Target, an MmcQ/YjbR family DNA-binding protein from Carnobacterium (possibly a single domain of it): MNIASRQAFLTAEGKKLAGAKVALKEEWGSMAFTVGDKLYALMGENKDGKEIITVKGLPEDNERLREDFHSVTYGYYMNKTHWISIDLSTTELEDGHILVLLKKSYHLIVEKLPKKIQKELQNTKEMN

Starting design, a 72-residue minibinder: PLSIEELAARFARLLRSGVMSYDEEEDEIVFNLDAADEDESDEEVVSIGAKVRRYIEEQGLTAREVVDLVLN

The two are predicted to dock like this:
Amino acid sequence: MNIASRQAFLTAEGKKLAGAKVALKEEWGSMAFTVGDKLYALMGENKDGKEIITVKGLPEDNERLREDFHSVTYGYYMNKTHWISIDLSTTELEDGHILVLLKKSYHLIVEKLPKKIQKELQNTKEMN
Amino acid sequence: PLSIEELAARFARLLRSGVMSYDEEEDEIVFNLDAADEDESDEEVVSIGAKVRRYIEEQGLTAREVVDLVLN
Repeated sequence: MNIASRQAFLTAEGKKLAGAKVALKEEWGSMAFTVGDKLYALMGENKDGKEIITVKGLPEDNERLREDFHSVTYGYYMNKTHWISIDLSTTELEDGHILVLLKKSYHLIVEKLPKKIQKELQNTKEMN
Repeated sequence: PLSIEELAARFARLLRSGVMSYDEEEDEIVFNLDAADEDESDEEVVSIGAKVRRYIEEQGLTAREVVDLVLN
């Protein structure tokens, strides 16, 4: 799968999550993945010209991923503890694994949203 | 558009709140989005960061120099 196809896949899957929005933010040059006005991923080019997706994860999971995969680095412009970046040219991680990490990021963000918003997201998911 | 004075004021506020911080090891501005209030838009925070990074580049300054200017 080429980078463009992977980007299209992650964009499509990211939009399917309840309450999720995926939009190009030209000023900062990346696709922003949001839920409840909070970012759960950023996808775009880093300063070295690599196409990446940056996601939130649990600190211990992030540490293991960075140890296990050359394609996984500290989150670009993000808190080093809570965020990682995945090089989208990777052959070390399959598309399904990257999607699992994207979904984990979404859920980590949702659980910190106000409970009213969390209930609204649950109702939307059940209706669909 | 934001004036330079308004951008500096917003940047200083985000630094003081911890939503943005200076990474001395990387000489870079980083986002700590978990520090933002529930009502604060992440998109606005990242937009401010993008504007600050463009300013640093355009002026030929370092991130440290700009942080020092807005906090002093």

The site on the target comprised strand residues K25, K38, L39, K56 and W83 and loop residues E27, W28, D37, K47, Y77, M78, N79, K80 and H82. In the starting design, the binder's second strand paired with the backbone of target Y77 and N79, and the following loop reached target L39, M78 and K56. The binder's second helix ran past target K38, L39, K25, E27 and W28. All structures and binding outcomes described here were computed rather than measured. Each step applied a swap to the current lead, meaning the best design up to that point.

Step 1 was K51Q, which, relative to the starting design, was predicted to disfavor complex formation. Binder K51, in the second helix, had rested against target E27 and formed a salt bridge with it. The neutral glutamine only grazed E27, and the salt bridge from binder R54 to the same glutamate also disappeared. This acidic loop residue apparently preferred a positive partner, and K51 was retained.

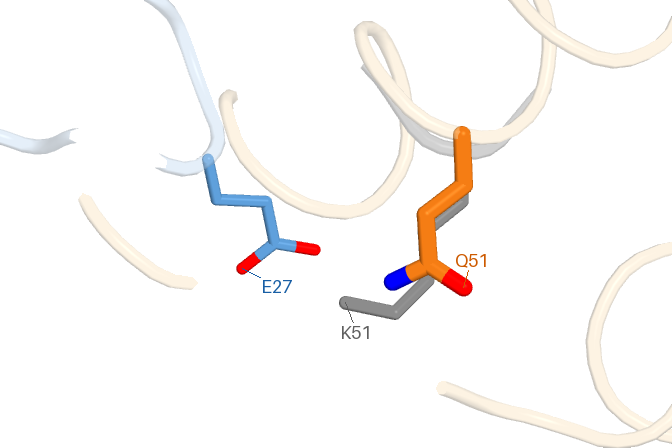
K51Q beside target E27, with the old side chain in gray, the new one in orange and target residues in blue. Each close-up shows one of several predicted models, with close polar atoms joined by dashes; the text counts only contacts that most of the models share.

In step 2, the V46Q variant's modelled affinity was far lower than that of the current lead. Binder V46, also in the second helix, had lain against target W28. Glutamine kept that contact and additionally reached target L39, so the extra reach brought no benefit. A polar amide was probably a poor fit between these hydrophobic side chains, where it would give up water with little compensation.

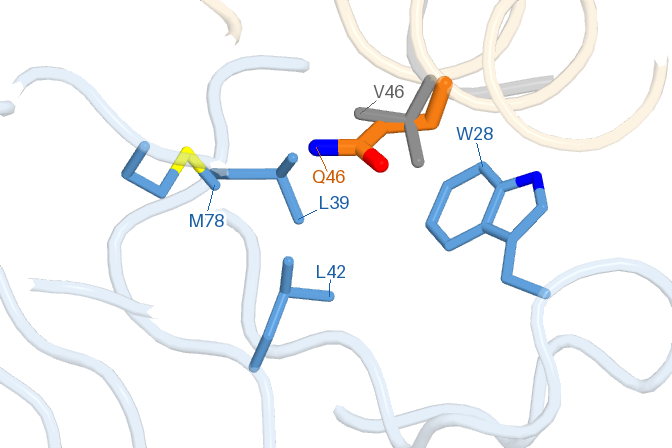
V46Q with target W28, L39, L42 and M78.

Predicted affinity improved after F31A in step 3. Binder F31, in the second strand, had made backbone hydrogen bonds with target Y77 and N79 while its ring leaned on Y77 and M78. Alanine kept the backbone pairing without the ring contacts, and binder V30 now met M78. Backbone hydrogen bonds from binder E40 to target K38 and from binder D42 to target D37 were lost, as was the contact of binder A50 with target W28. These changes did not readily explain the gain, although a smaller side chain may have let the strand settle more comfortably. The F31A variant became the current lead.

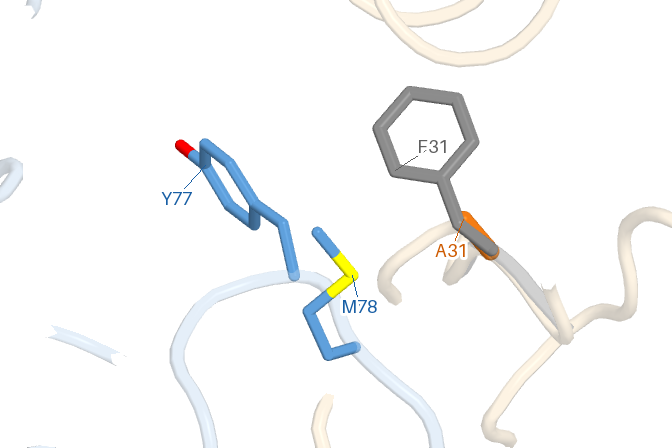
F31A with target Y77 and M78.

Step 4 introduced L69M, which seemed in the model to leave complex formation about as favorable as in the current lead. Position 69 lay in the binder's third helix, and neither leucine nor methionine made lasting contact with the target. Exchanging similar hydrophobic residues away from the interface was apparently tolerated, but the swap was not carried forward.

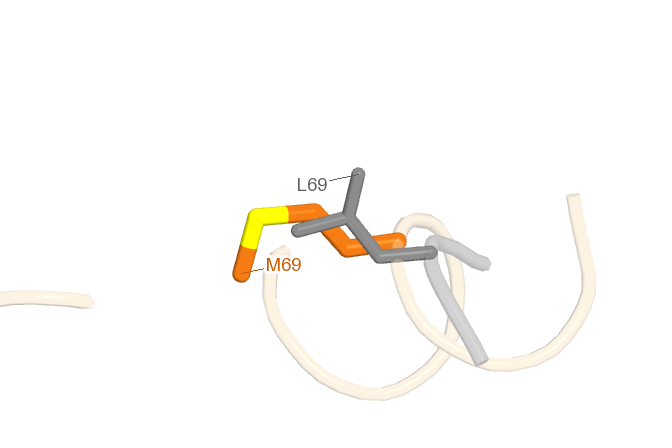
L69M, with no target residue near enough to be drawn.

In step 5, the N32D variant's computed affinity was lower than the current lead's. Binder N32, in the loop just after the second strand, had formed a hydrogen bond with target N79, whereas aspartate hardly reached it. The backbone of binder L33 gained a hydrogen bond to target K38, and binder K51 no longer rested against target E27. An amide can both donate and accept hydrogen bonds, while a carboxylate can only accept them, which may have made asparagine the better match for N79.

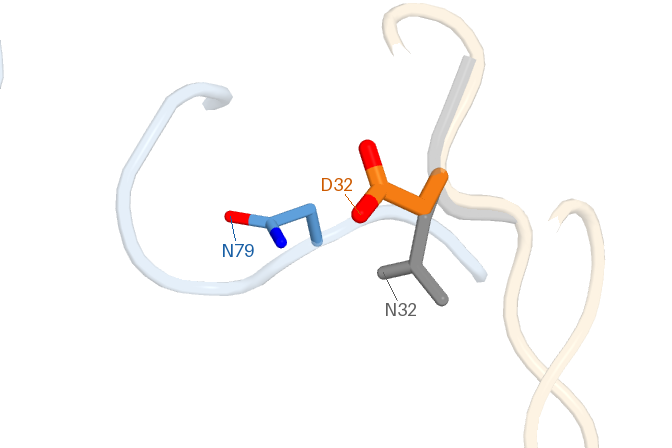
N32D with target N79.

Predicted affinity fell sharply after E25F in step 6. In the current lead, binder E25, in the loop before the second strand, had formed a salt bridge with target K80. The variant could not be placed on the target with confidence, so its contacts could not be assessed. Replacing the lysine's charged partner with a large hydrophobic ring was a plausible cause, although an effect on the binder loop itself was also possible.

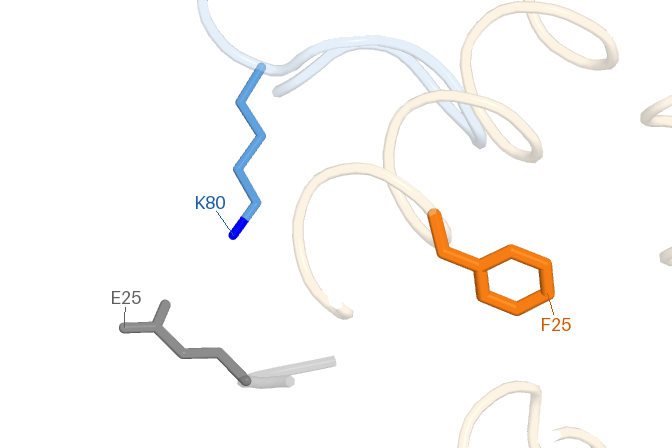
E25F with target K80, the variant being overlaid on the earlier design's pose.

Relative to the current lead, D42N in step 7 was predicted to strongly disfavor complex formation. Binder D42, in the second helix, had nestled against target K38 and L39, forming a salt bridge with K38 and a hydrogen bond to the L39 backbone. Asparagine preserved all of this except the salt bridge. New contacts elsewhere, a salt bridge from binder E26 to target K80 and contact between binder V46 and target L42, did not compensate. Because the two side chains are nearly identical in shape, the result pointed to the negative charge as the important feature.

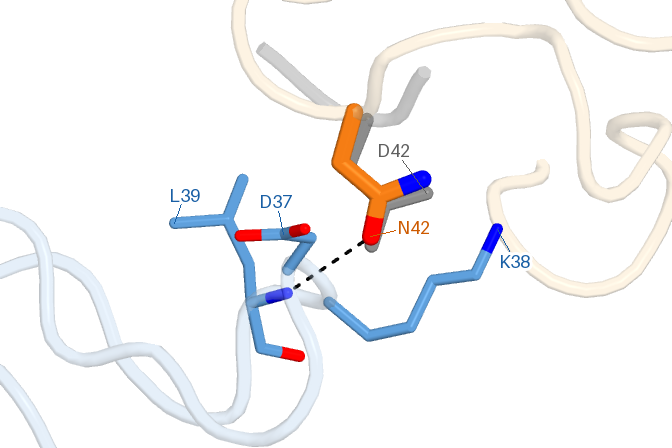
D42N with target D37, K38 and L39.

In step 8, the L33K variant's expected affinity was far below the current lead's. Binder L33, in the loop after the second strand, had sat against the hydrophobic side chains of target L39 and M78. With lysine, the model gave no reliable binding arrangement. A charge would be costly to bury in this nonpolar patch, and nearby target lysines may have repelled it as well.

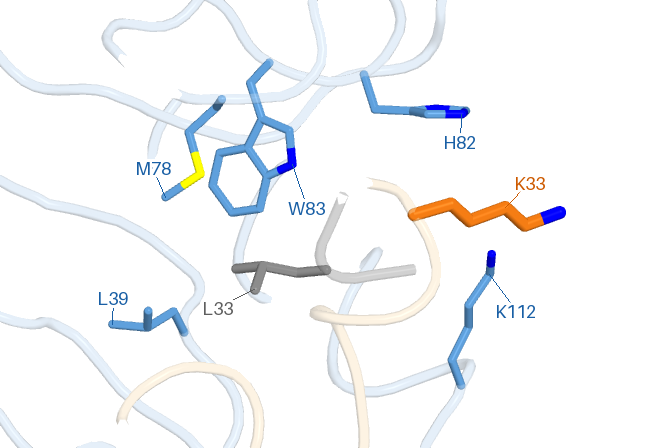
L33K with target L39, M78, H82, W83 and K112, the variant being overlaid on the earlier design's pose.

Modelled affinity was greatly reduced after R53F in step 9. Binder R53, in the second helix, had lain against target Y77. Phenylalanine also did so and touched target K47, while binder V46 gained contact with target L39. However, binder E28 and V30 both lost contact with Y77, and binder E25 lost its salt bridge with target K80. The rigid ring may have displaced the binder's strand and adjoining loop, which the flexible arginine had accommodated.

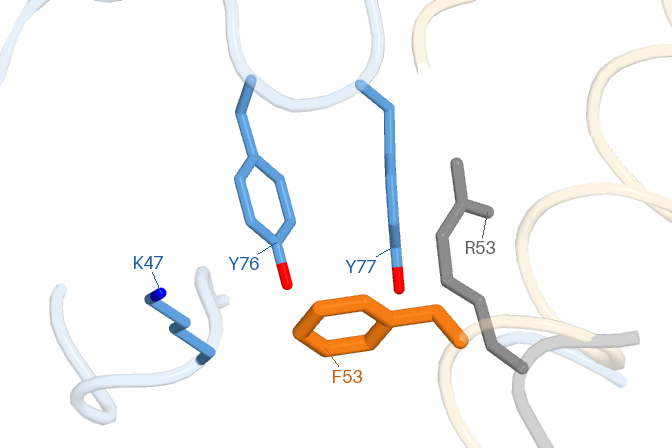
R53F with target K47, Y76 and Y77.

Step 10 was A31G, which the model indicated would strongly disfavor complex formation relative to the current lead. Glycine kept the backbone hydrogen bonds that binder A31 had made with target Y77 and N79, and binder E26 gained close contact and a salt bridge with target K80. The contacts therefore did not account for the decline. Glycine makes a backbone more flexible and may have destabilized the pairing strand, so reducing side-chain size appeared useful only down to alanine.

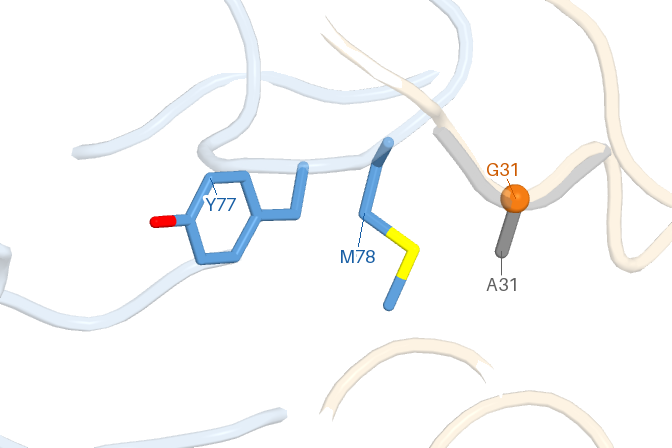
A31G with target Y77 and M78.

In step 11, the N32S variant's predicted affinity was lower than that of the current lead. The hydrogen bond from binder N32 to target N79 was lost, and serine only brushed N79 and target W83. Binder E26 gained a salt bridge with target K80, the binder L33 backbone hydrogen-bonded to target K38, and binder D34 did so to target H82, while binder K51 eased away from target E27. As with aspartate, gains nearby did not offset the losses, suggesting that N79 needed both the reach and the amide of asparagine.

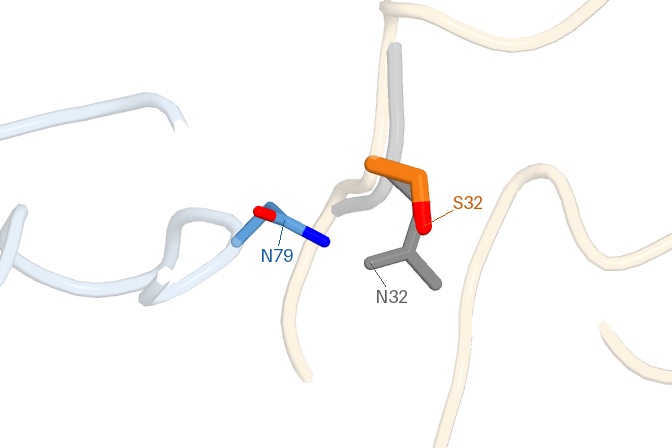
N32S with target N79.

Computed affinity improved after S47T in step 12. Binder S47, in the second helix, had formed a hydrogen bond with target E27, and threonine formed one with target W28 instead. The added methyl group may have restricted the hydroxyl to an orientation suited to W28, while E27 still had binder K51 and R54 as partners. This variant, carrying F31A and S47T, became the current lead.

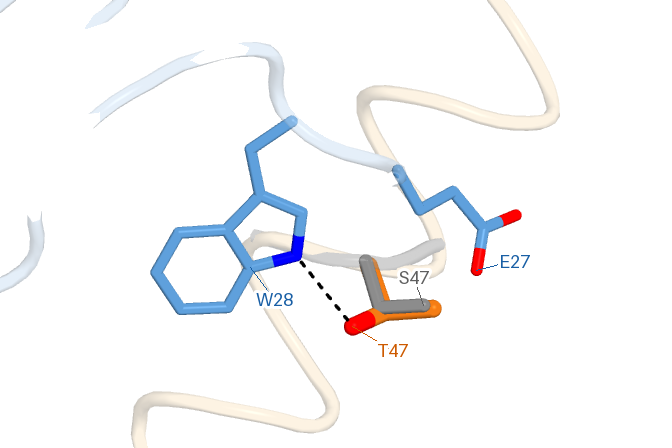
S47T with target E27 and W28.

Relative to this lead, D42T in step 13 was predicted to make complex formation much less favorable. Threonine kept the hydrogen bond from binder position 42 to the target L39 backbone, but lost the K38 salt bridge and the snug fit against K38 and L39. Binder L33 gained contact with target W83 and binder D34 with target H82, and the binder D37 backbone hydrogen-bonded to K38. Together with D42N, this suggested that a neutral hydrogen-bonding residue could not replace the charge.

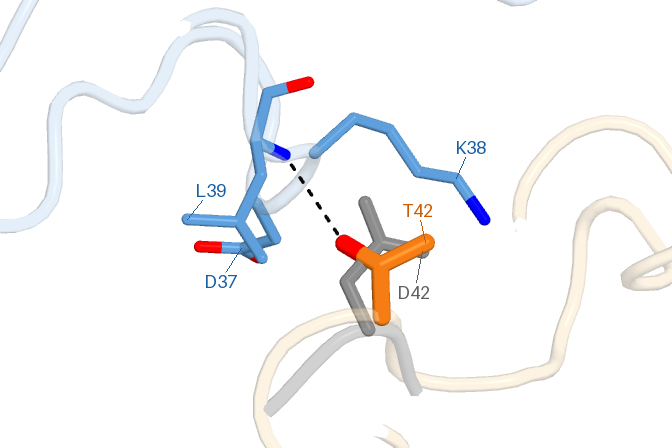
D42T with target D37, K38 and L39.

In step 14, the E57A variant's modelled affinity was about the same as the current lead's. Binder position 57 lay in the second helix but did not consistently touch the target as either glutamate or alanine. Its charge seemed to contribute little, and the lead kept E57.

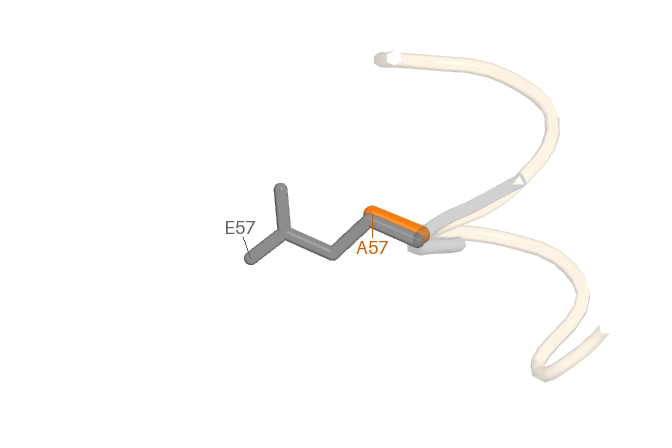
E57A, with no target residue within drawing distance.

Predicted affinity was essentially unchanged after E26D in step 15. Binder E26, in the loop before the second strand, had only skimmed target K80, whereas aspartate formed a salt bridge with it. The lysine already had binder D23 and E25 as partners, so a further acid may have been redundant. The swap was not kept.

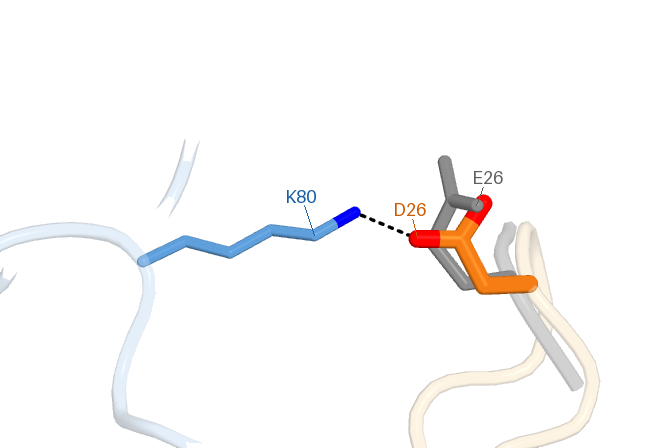
E26D with target K80.

Step 16, D34Q, was computed to leave complex formation largely unaffected relative to the current lead. Binder D34, in the loop after the second strand, had formed a salt bridge with target K56. Glutamine gave this up and lay against target N79 and H82 instead. Either the new contacts balanced the loss or the salt bridge had contributed little. The lead retained D34.

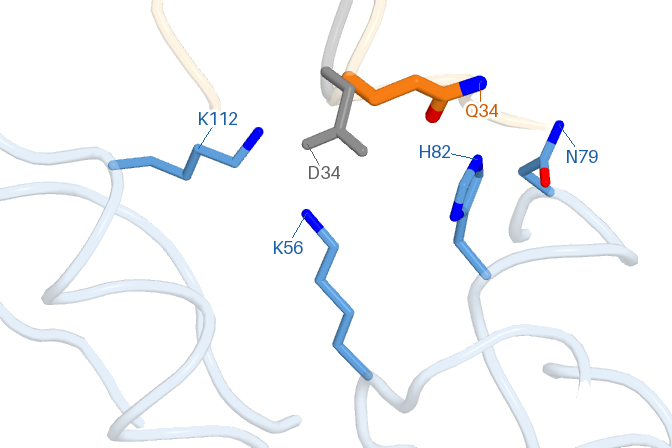
D34Q with target K56, N79, H82 and K112.

Step 17 repeated R53F, now with T47 present, and the variant's predicted affinity was far lower than the current lead's. Phenylalanine, like arginine, lay against target Y77. Once more, binder E25 lost its salt bridge with target K80 and binder E28 lost contact with Y77, and this time binder K51 also ceased to rest against target E27. The recurring losses supported the inference that an aromatic ring here disturbed neighboring interactions.

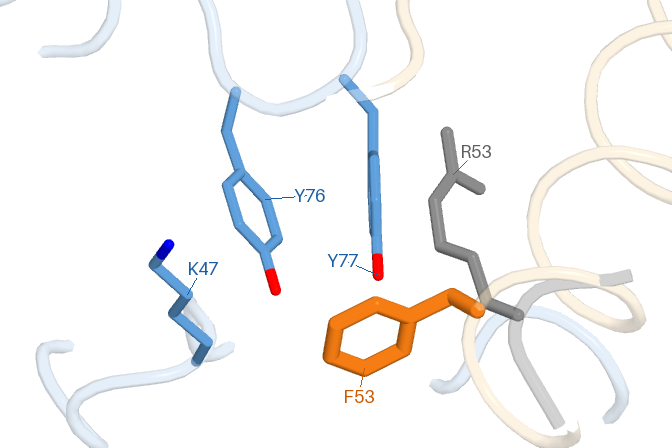
R53F in the T47 background, with target K47, Y76 and Y77.

Expected affinity dropped steeply after A31D in step 18. The backbone hydrogen bonds from binder position 31 to target Y77 and N79 persisted, but binder V30 lost its contact with target M78. Aspartate is a poor strand former and would place a charge near the Y77 and M78 side chains. Since every residue tried here kept the backbone pairing, the differences probably arose from the side chain, with alanine avoiding the bulk of phenylalanine, the flexibility of glycine and the charge of aspartate.

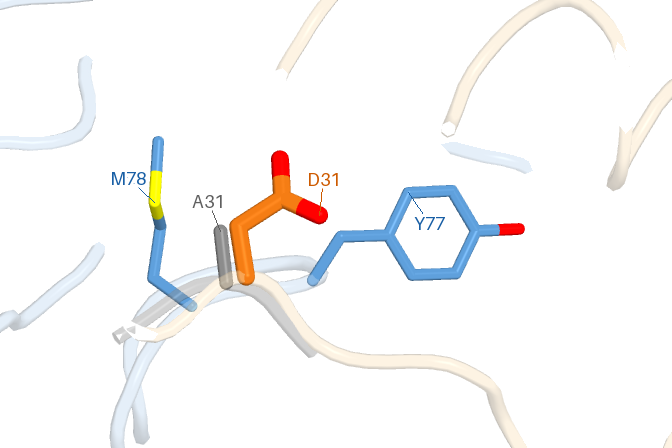
A31D with target Y77 and M78.

The best design overall carried F31A and S47T. It had a confidently modelled interface and was predicted to bind far better than the starting design.

Final design: PLSIEELAARFARLLRSGVMSYDEEEDEIVANLDAADEDESDEEVVTIGAKVRRYIEEQGLTAREVVDLVLN

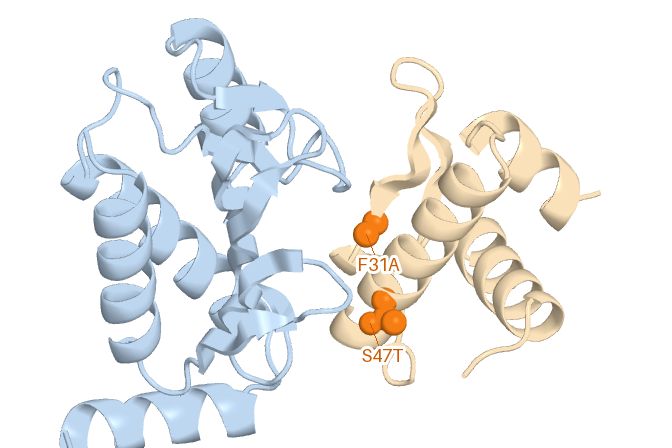
The whole final complex, with the target in pale blue, the binder in pale orange and the side chains that differ from the start as orange spheres.

Taken together, the predictions favored a binder strand paired with the backbone of target Y77 and N79, with alanine at binder position 31 and asparagine at 32 to hydrogen-bond with N79. They favored nonpolar side chains at binder 33, against target L39 and M78, and at 46, against target W28, along with threonine at 47 as a hydrogen-bond partner for W28. Complementary charges were preferred around these contacts: aspartate at binder 42 for target K38, glutamate at 25 for target K80, and lysine at 51 for target E27. Arginine was preferred at binder 53, beside target Y77. Binder D23, V30, E43 and R54 also contacted the target but were not varied, whereas positions 26, 34, 57 and 69 tolerated the swaps tried.

The predictions argued against neutralizing binder 25, 42 or 51, placing polar or charged groups at 33 or 46, using glycine or aspartate at 31, and putting phenylalanine at 53. Added contacts did not reliably signal stronger predicted binding, particularly when they came at the expense of these interactions.